Client: My starting design is a 91-residue minibinder against elongation factor Tu from Pseudomonadota. How does it sit on the target?

Target: MEHVLAVFRLAENIPLPKVNGIGSGYFPHHKFDNIPYLVSGKHHYDDDCLHYPGESIMTTITFVSWEFIGHMIKSGDRFEVREMSKIIGYGTVINVLNEGR

Starting design: QKITLKIIDKILEEKFGIPKEKKEKFLKVLKKYPKKRKKFIKILEEFGADPNNLKSALIAVGAAVGYLANTIDDKEDRKAIEEMRDELLKR

Folding the sequences together gives this model.
Amino acid sequence: MEHVLAVFRLAENIPLPKVNGIGSGYFPHHKFDNIPYLVSGKHHYDDDCLHYPGESIMTTITFVSWEFIGHMIKSGDRFEVREMSKIIGYGTVINVLNEGR
Amino acid sequence: QKITLKIIDKILEEKFGIPKEKKEKFLKVLKKYPKKRKKFIKILEEFGADPNNLKSALIAVGAAVGYLANTIDDKEDRKAIEEMRDELLKR
């Protein structure tokens, strides 16, 4: 089920940063340069902690519509993490993981 | 393209196969928040959601559910949205 391992930096110098923190289950939008639309995905962090602006977080992502977009994502790809048009952070794909559980 | 709650209902059930209980909980939340419902529908329209195209519908609904998941604070309502999120992730 997990599709991508990435490193994700939660932005701090933006309007209304995520100061209350984010935890596993966070379901933002992602913008990749080669995909002409936002894709939603669920984040998993390998701890039970909240994470705050300025942190870099090892993140596993499961995307909605993976069967349609997975072939367009590769290691080293950069992406924006957004809530609709608002950029709330940036990520870099480390590995594209196997579809199997 | 004019998207209504009836069209959303049909997409969730017929195209995505969402279990009836989870679909009904989600639709109840949409009815409870008319301003967020209007934004949800606007997102579907902006993403060019086509009820007859699974890829188009799934991408658009995923984005619109993401909006709700990030903006609804009530614990029970948010749980209904998160259950829909998890159902969409199976697709």

Consultant: Binder helix 4 runs across the site, with the backbones of G62 and A63 hydrogen bonding to target S40 and H29. From helix 5, L89 nestles against target K42, T62, F63 and V64, and D86 forms a salt bridge with that lysine. Helix 3 rests I43 on target M84 and F47 on target L38. The structures and outcomes we discuss are all computed predictions about the interface, not measurements.

Client: Binder R85 lies against target F27 and K42 and hydrogen bonds to the backbone of target G25. Does R85→Q strengthen the binder's hold?

Consultant: No, predicted binding gets weaker. The variant cannot be placed reliably. Glutamine removes a positive charge beside target K42, but perhaps gives up too much of arginine's contact in exchange.

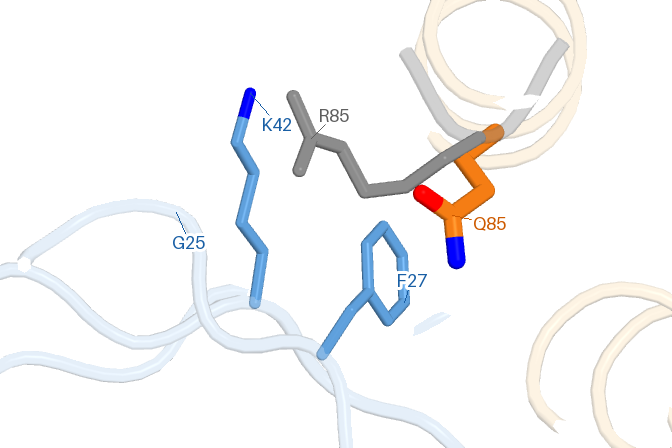
R85→Q near target G25, F27 and K42, with the old side chain gray, the new one orange and target residues blue. The close-ups each come from a single predicted structure, whose polar contacts are dashed; the description keeps to bonds found in a majority of the models.

Client: Binder G62 makes a backbone hydrogen bond to target S40. Does G62→S leave affinity intact?

Consultant: No, predicted affinity drops sharply, and no dependable pose emerges. The helix probably approaches the target so closely here that even serine is too large.

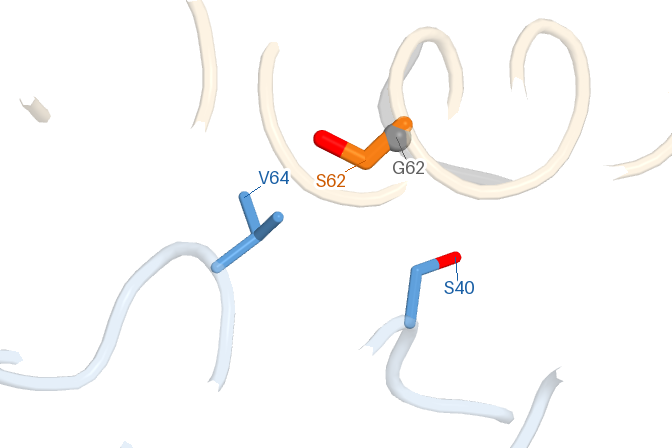
G62→S beside target S40 and V64.

Client: Binder L88 only grazes target V64. Tell me whether L88→K improves affinity.

Consultant: No, computed affinity falls a long way, leaving the pose uncertain. So light a contact hardly explains that. Leucine may help seat its own helix, or a charge may be unwelcome beside the valine.

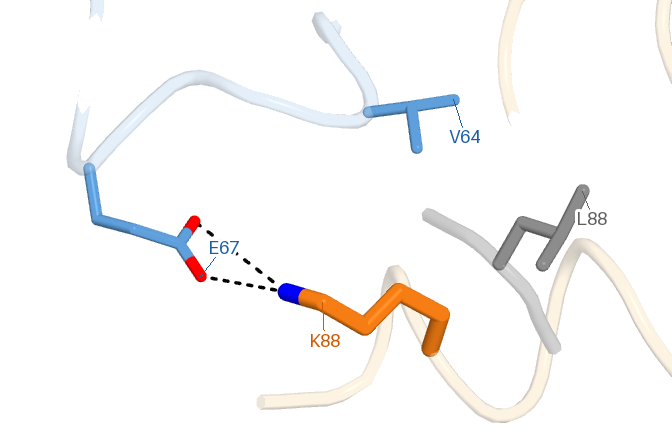
L88→K with target V64 and E67.

Client: Binder L89 sits among target K42, T62, F63 and V64. Does L89→E improve binding?

Consultant: No, it makes predicted binding much worse. There is no trustworthy pose to inspect, but burying a carboxylate in this largely nonpolar patch likely costs more than the nearby lysine repays.

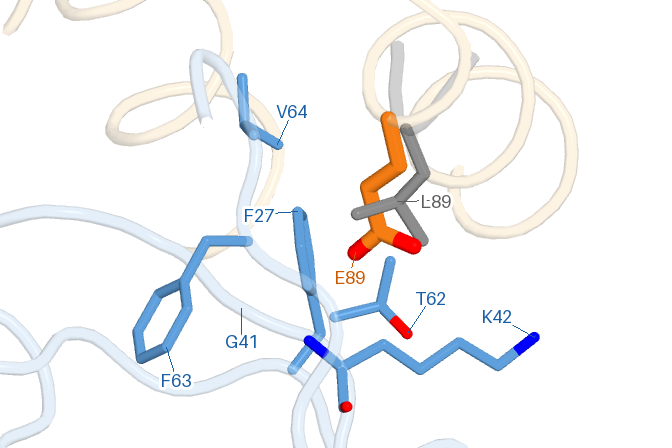
L89→E laid onto the earlier design's pose, among target K42, T62, F63 and V64.

Client: Binder G62 and A63 bond through their backbones to target S40 and H29, while binder G66 skims target F27 and H29. Does G62→N + A63→Q + G66→I strengthen the hold?

Consultant: No, modelled binding gets far weaker, with no clear placement. Three larger side chains plausibly crowd a closely fitting helix face. That agrees with the serine result at position 62, though no single replacement can be blamed.

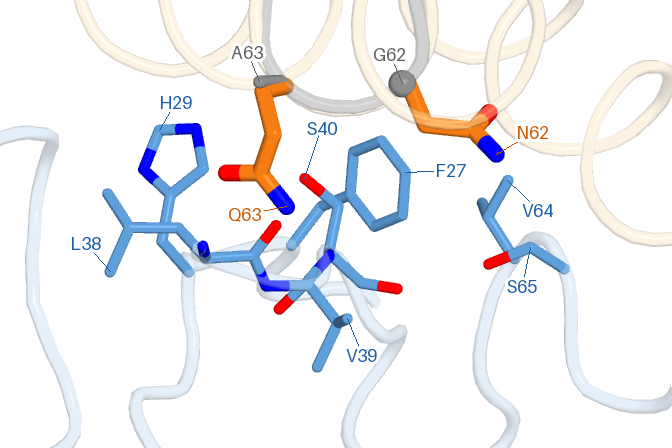
G62→N + A63→Q laid onto the earlier design's pose, near target H29, L38, S40 and V64.

Client: Back to binder R85, with its contacts to target G25, F27 and K42. Does R85→I leave affinity intact?

Consultant: No, predicted affinity actually increases greatly, and this becomes the running best. I85 lies on target F27, and binder A69 now meets that ring too. Glutamine also removed the charge and fared worse, so relief from repulsion by target K42 cannot be the whole explanation. A nonpolar side chain against the aromatic ring is probably what counts.

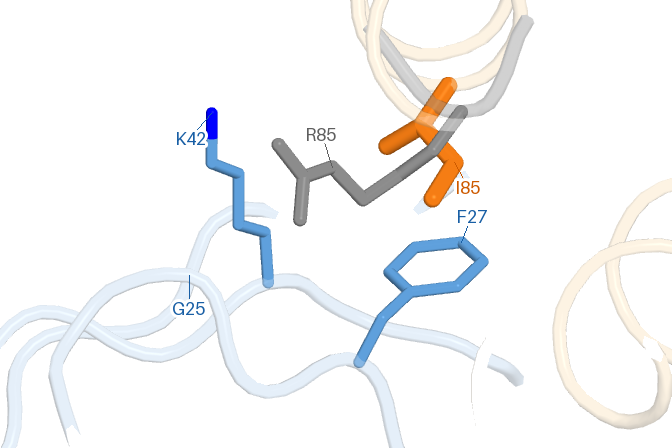
R85→I beside target G25, F27 and K42.

Client: In the running best, binder Y67 leans on target M84. Can you tell me whether Y67→T improves affinity?

Consultant: No, expected affinity drops steeply. T67 scarcely reaches target H29 and M84, and binder A69 and L88 lose their packing on target F27 and V64. The large ring seems both to cover the methionine and to steady the wider interface.

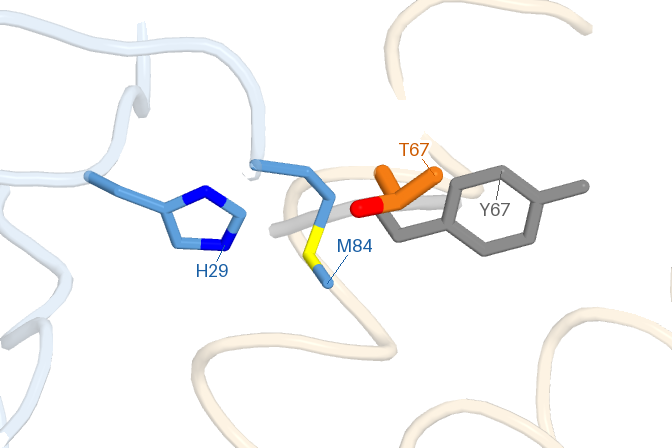
Y67→T with target H29 and M84.

Client: Binder F47 rests against target Y37 and L38. Does F47→Y improve binding?

Consultant: Yes, predicted binding improves, and Y47 joins I85 in the running best. The ring stays against target Y37, and a hydrogen bond forms to the backbone of target L38. The added hydroxyl likely supplies a polar anchor while preserving aromatic contact.

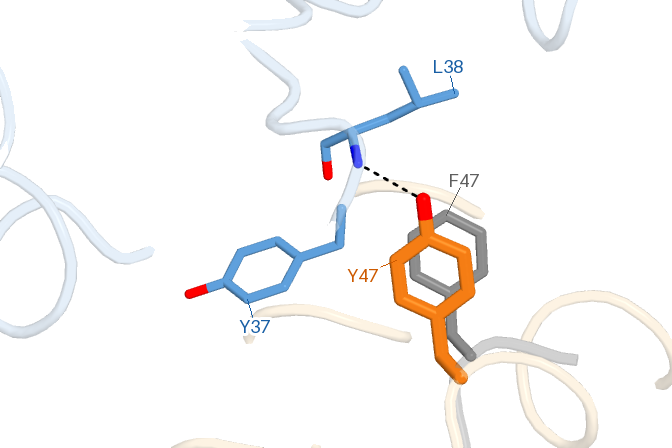
F47→Y beside target Y37 and L38.

Client: Binder R91, at the end of the chain, just brushes target E67. Does R91→Q strengthen the hold?

Consultant: No, computed binding stays roughly where it was, so R91 remains. Glutamine brushes the same glutamate, suggesting that the charge contributes little in this pose.

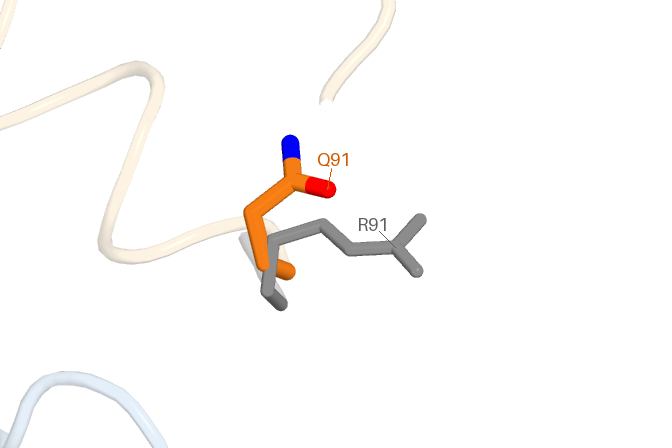
R91→Q, with no target residue close enough to draw.

Client: Binder Q1, at the other end, has no lasting contact with the target. Does Q1→M leave affinity intact?

Consultant: Yes, predicted affinity is intact. Methionine finds no steady partner either, which is presumably why little changes. The running best keeps Q1.

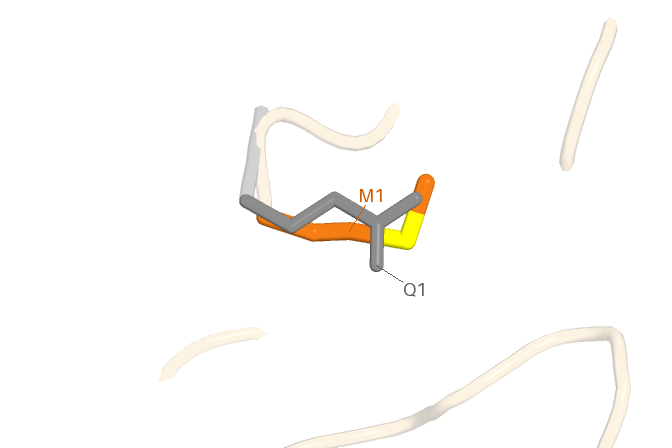
Q1→M, with no target residue within drawing range.

Client: Binder V61 has no consistent target contact, A63 has its backbone bond to target H29, and G66 lightly touches target F27, H29 and S40. Tell me whether V61→F + A63→D + G66→A improves affinity.

Consultant: Yes, modelled affinity improves, and all three enter the running best. D63 keeps the backbone bond, fits against target H29 and L38, and hydrogen bonds to the backbone of target S40. A66 settles onto target F27 and H29, while F61 still has no steady target partner.

Elsewhere, binder N70 gains a hydrogen bond to the backbone of target F27, and binder R91 a salt bridge with target E67. Binder Y47 loses its hydrogen bond, and A69 its packing on target F27. Helix 4 seems to fit more snugly, but the credit cannot be divided among the replacements.

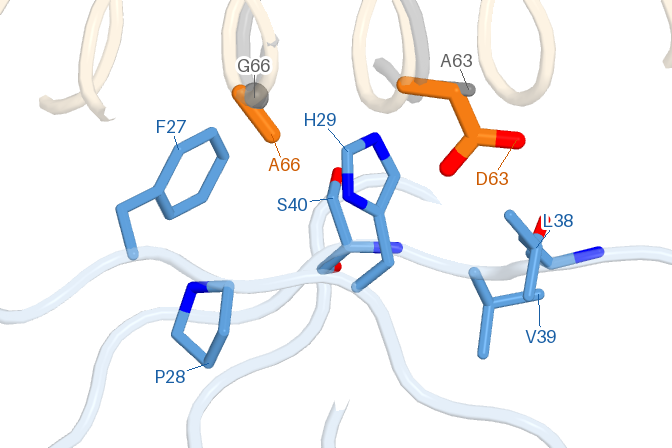
A63→D + G66→A near target F27, H29, L38 and S40.

Client: Binder K36, in helix 3, makes no regular contact with the target. Does K36→Y improve binding?

Consultant: No, it is predicted to be roughly neutral, and K36 stays. Tyrosine also fails to engage, probably because the position is too far from the target.

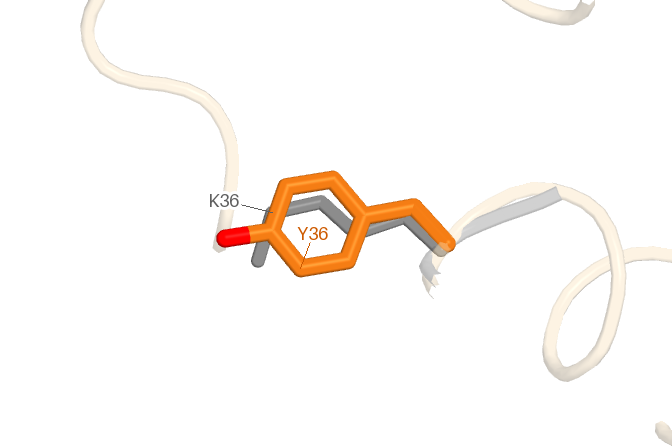
K36→Y, with no target residue near enough to show.

Client: Binder N70 bonds to the backbone of target F27 and lies against target E83. Does N70→D strengthen the hold?

Consultant: No, predicted binding gets much weaker. D70 still meets target E83, now placing two negative charges together, and binder R91 loses its salt bridge. Aspartate has nearly the same shape but lacks the amide hydrogen bond donor, so repulsion and the lost bond to target F27 are the likely causes.

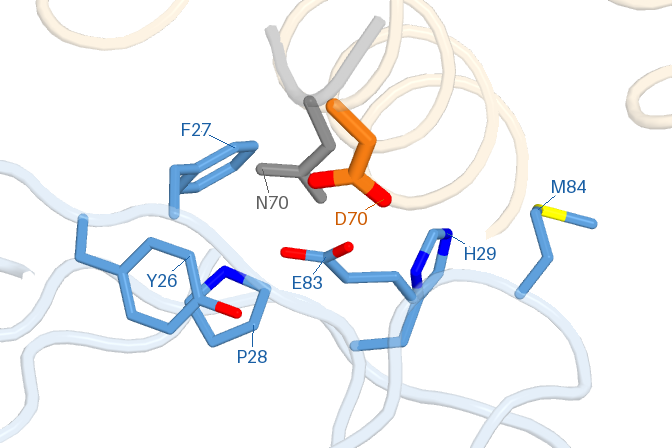
N70→D among target F27, H29, E83 and M84.

Client: Binder L58 touches target V64 and F68, D63 engages target H29, L38 and S40, and L89 sits on target K42, T62, F63 and V64. Does L58→Y + D63→G + L89→M leave affinity intact?

Consultant: No, computed affinity drops heavily. Y58 retains only target F68, G63 keeps only the backbone bond to target H29, and M89 loses target F63. Contact thins at all three places, and any or all could be responsible.

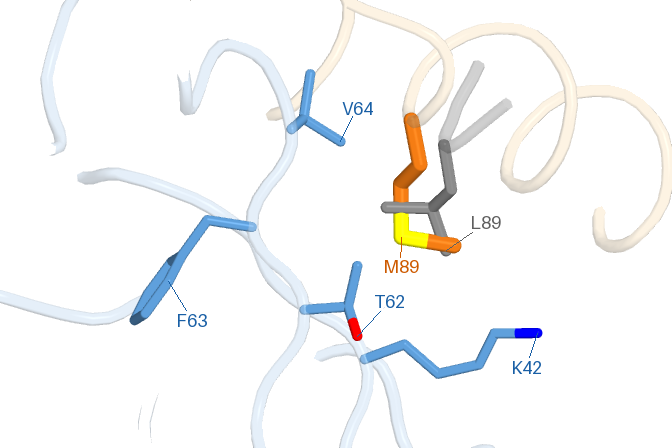
L89→M with target K42, T62, F63 and V64.

Client: Binder A66 is tucked against target F27 and H29. Can you say whether A66→E improves affinity?

Consultant: No, predicted affinity plunges, and the binder has no convincing pose. A space that suits a methyl group probably cannot take a long, charged side chain, particularly with target E83 nearby.

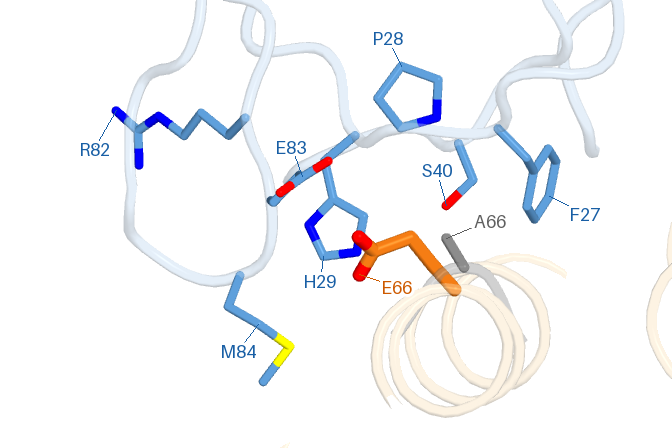
A66→E near target F27, H29, S40 and E83.

Client: Binder V65 makes only glancing contact with target F27. Does V65→M improve binding?

Consultant: No, the modelled effect is roughly neutral, so V65 is retained. Methionine touches the ring just as lightly, so its extra length apparently adds no useful packing.

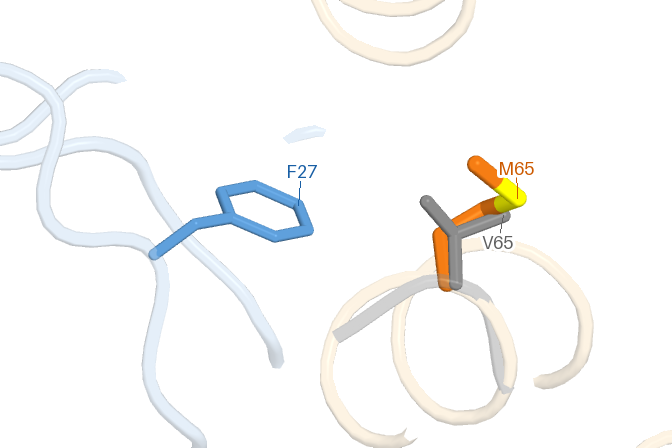
V65→M beside target F27.

Client: Binder K39, in helix 3, just reaches target M84. Does K39→L strengthen the hold?

Consultant: No, expected binding stays about level, and K39 is kept. Leucine has no persistent target contact, which suggests that the original touch matters little.

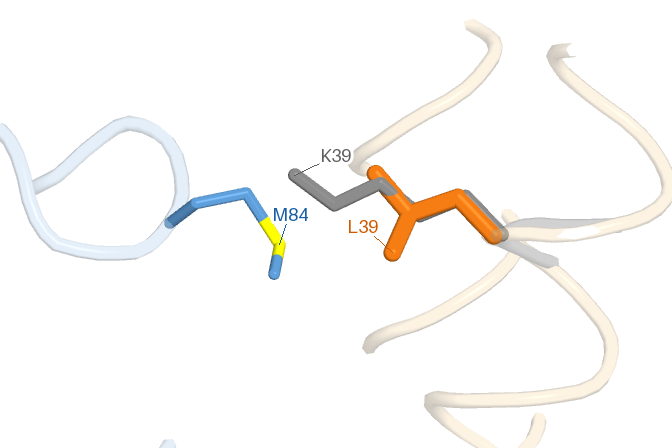
K39→L near target M84.

Client: Which design is best overall?

Consultant: The one carrying F47→Y + V61→F + A63→D + G66→A + R85→I. It is predicted to bind far better than the starting design, with a confidently modelled interface.

Its sequence is: QKITLKIIDKILEEKFGIPKEKKEKFLKVLKKYPKKRKKFIKILEEYGADPNNLKSALIAFGDAVAYLANTIDDKEDRKAIEEMIDELLKR

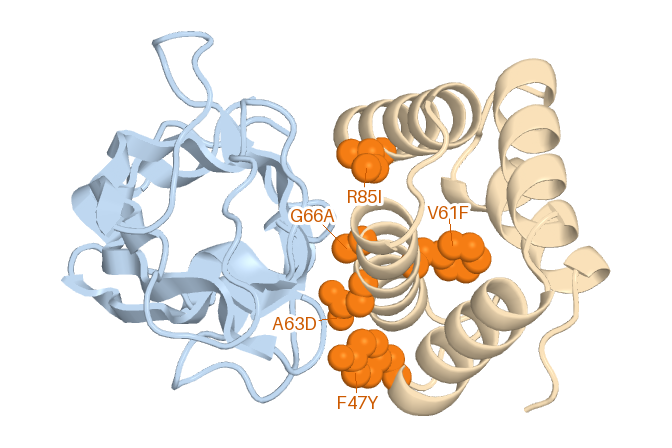
The whole final complex, with the target pale blue, the binder pale orange and side chains that differ from the start as orange spheres.

Client: What does this target want from a binder?

Consultant: The predictions favor a helix lying close against target F27, H29 and S40, with glycine at binder position 62 and a small residue such as alanine at 66. Polar side chains suit places where they can reach the target backbone: the neutral amide of N70, and D63, although the evidence for D63 and A66 comes as a package with F61.

Around that helix, they favor nonpolar and aromatic packing: I85 on target F27, L58 and L88 on target V64, L89 on the patch around target F63, Y67 on target M84 and tyrosine at binder position 47. Binder D86 and R91 add salt bridges to target K42 and E67, though no variant isolates the worth of either bridge.

They argue against bulk on the close helix face, an acid at binder positions 66, 70 or 89, lysine at 88, glutamine at 85 and trading the ring at 67 for a small side chain. The replacements at binder positions 1, 36, 39 and 65, which have little or no target contact, leave predicted binding about the same.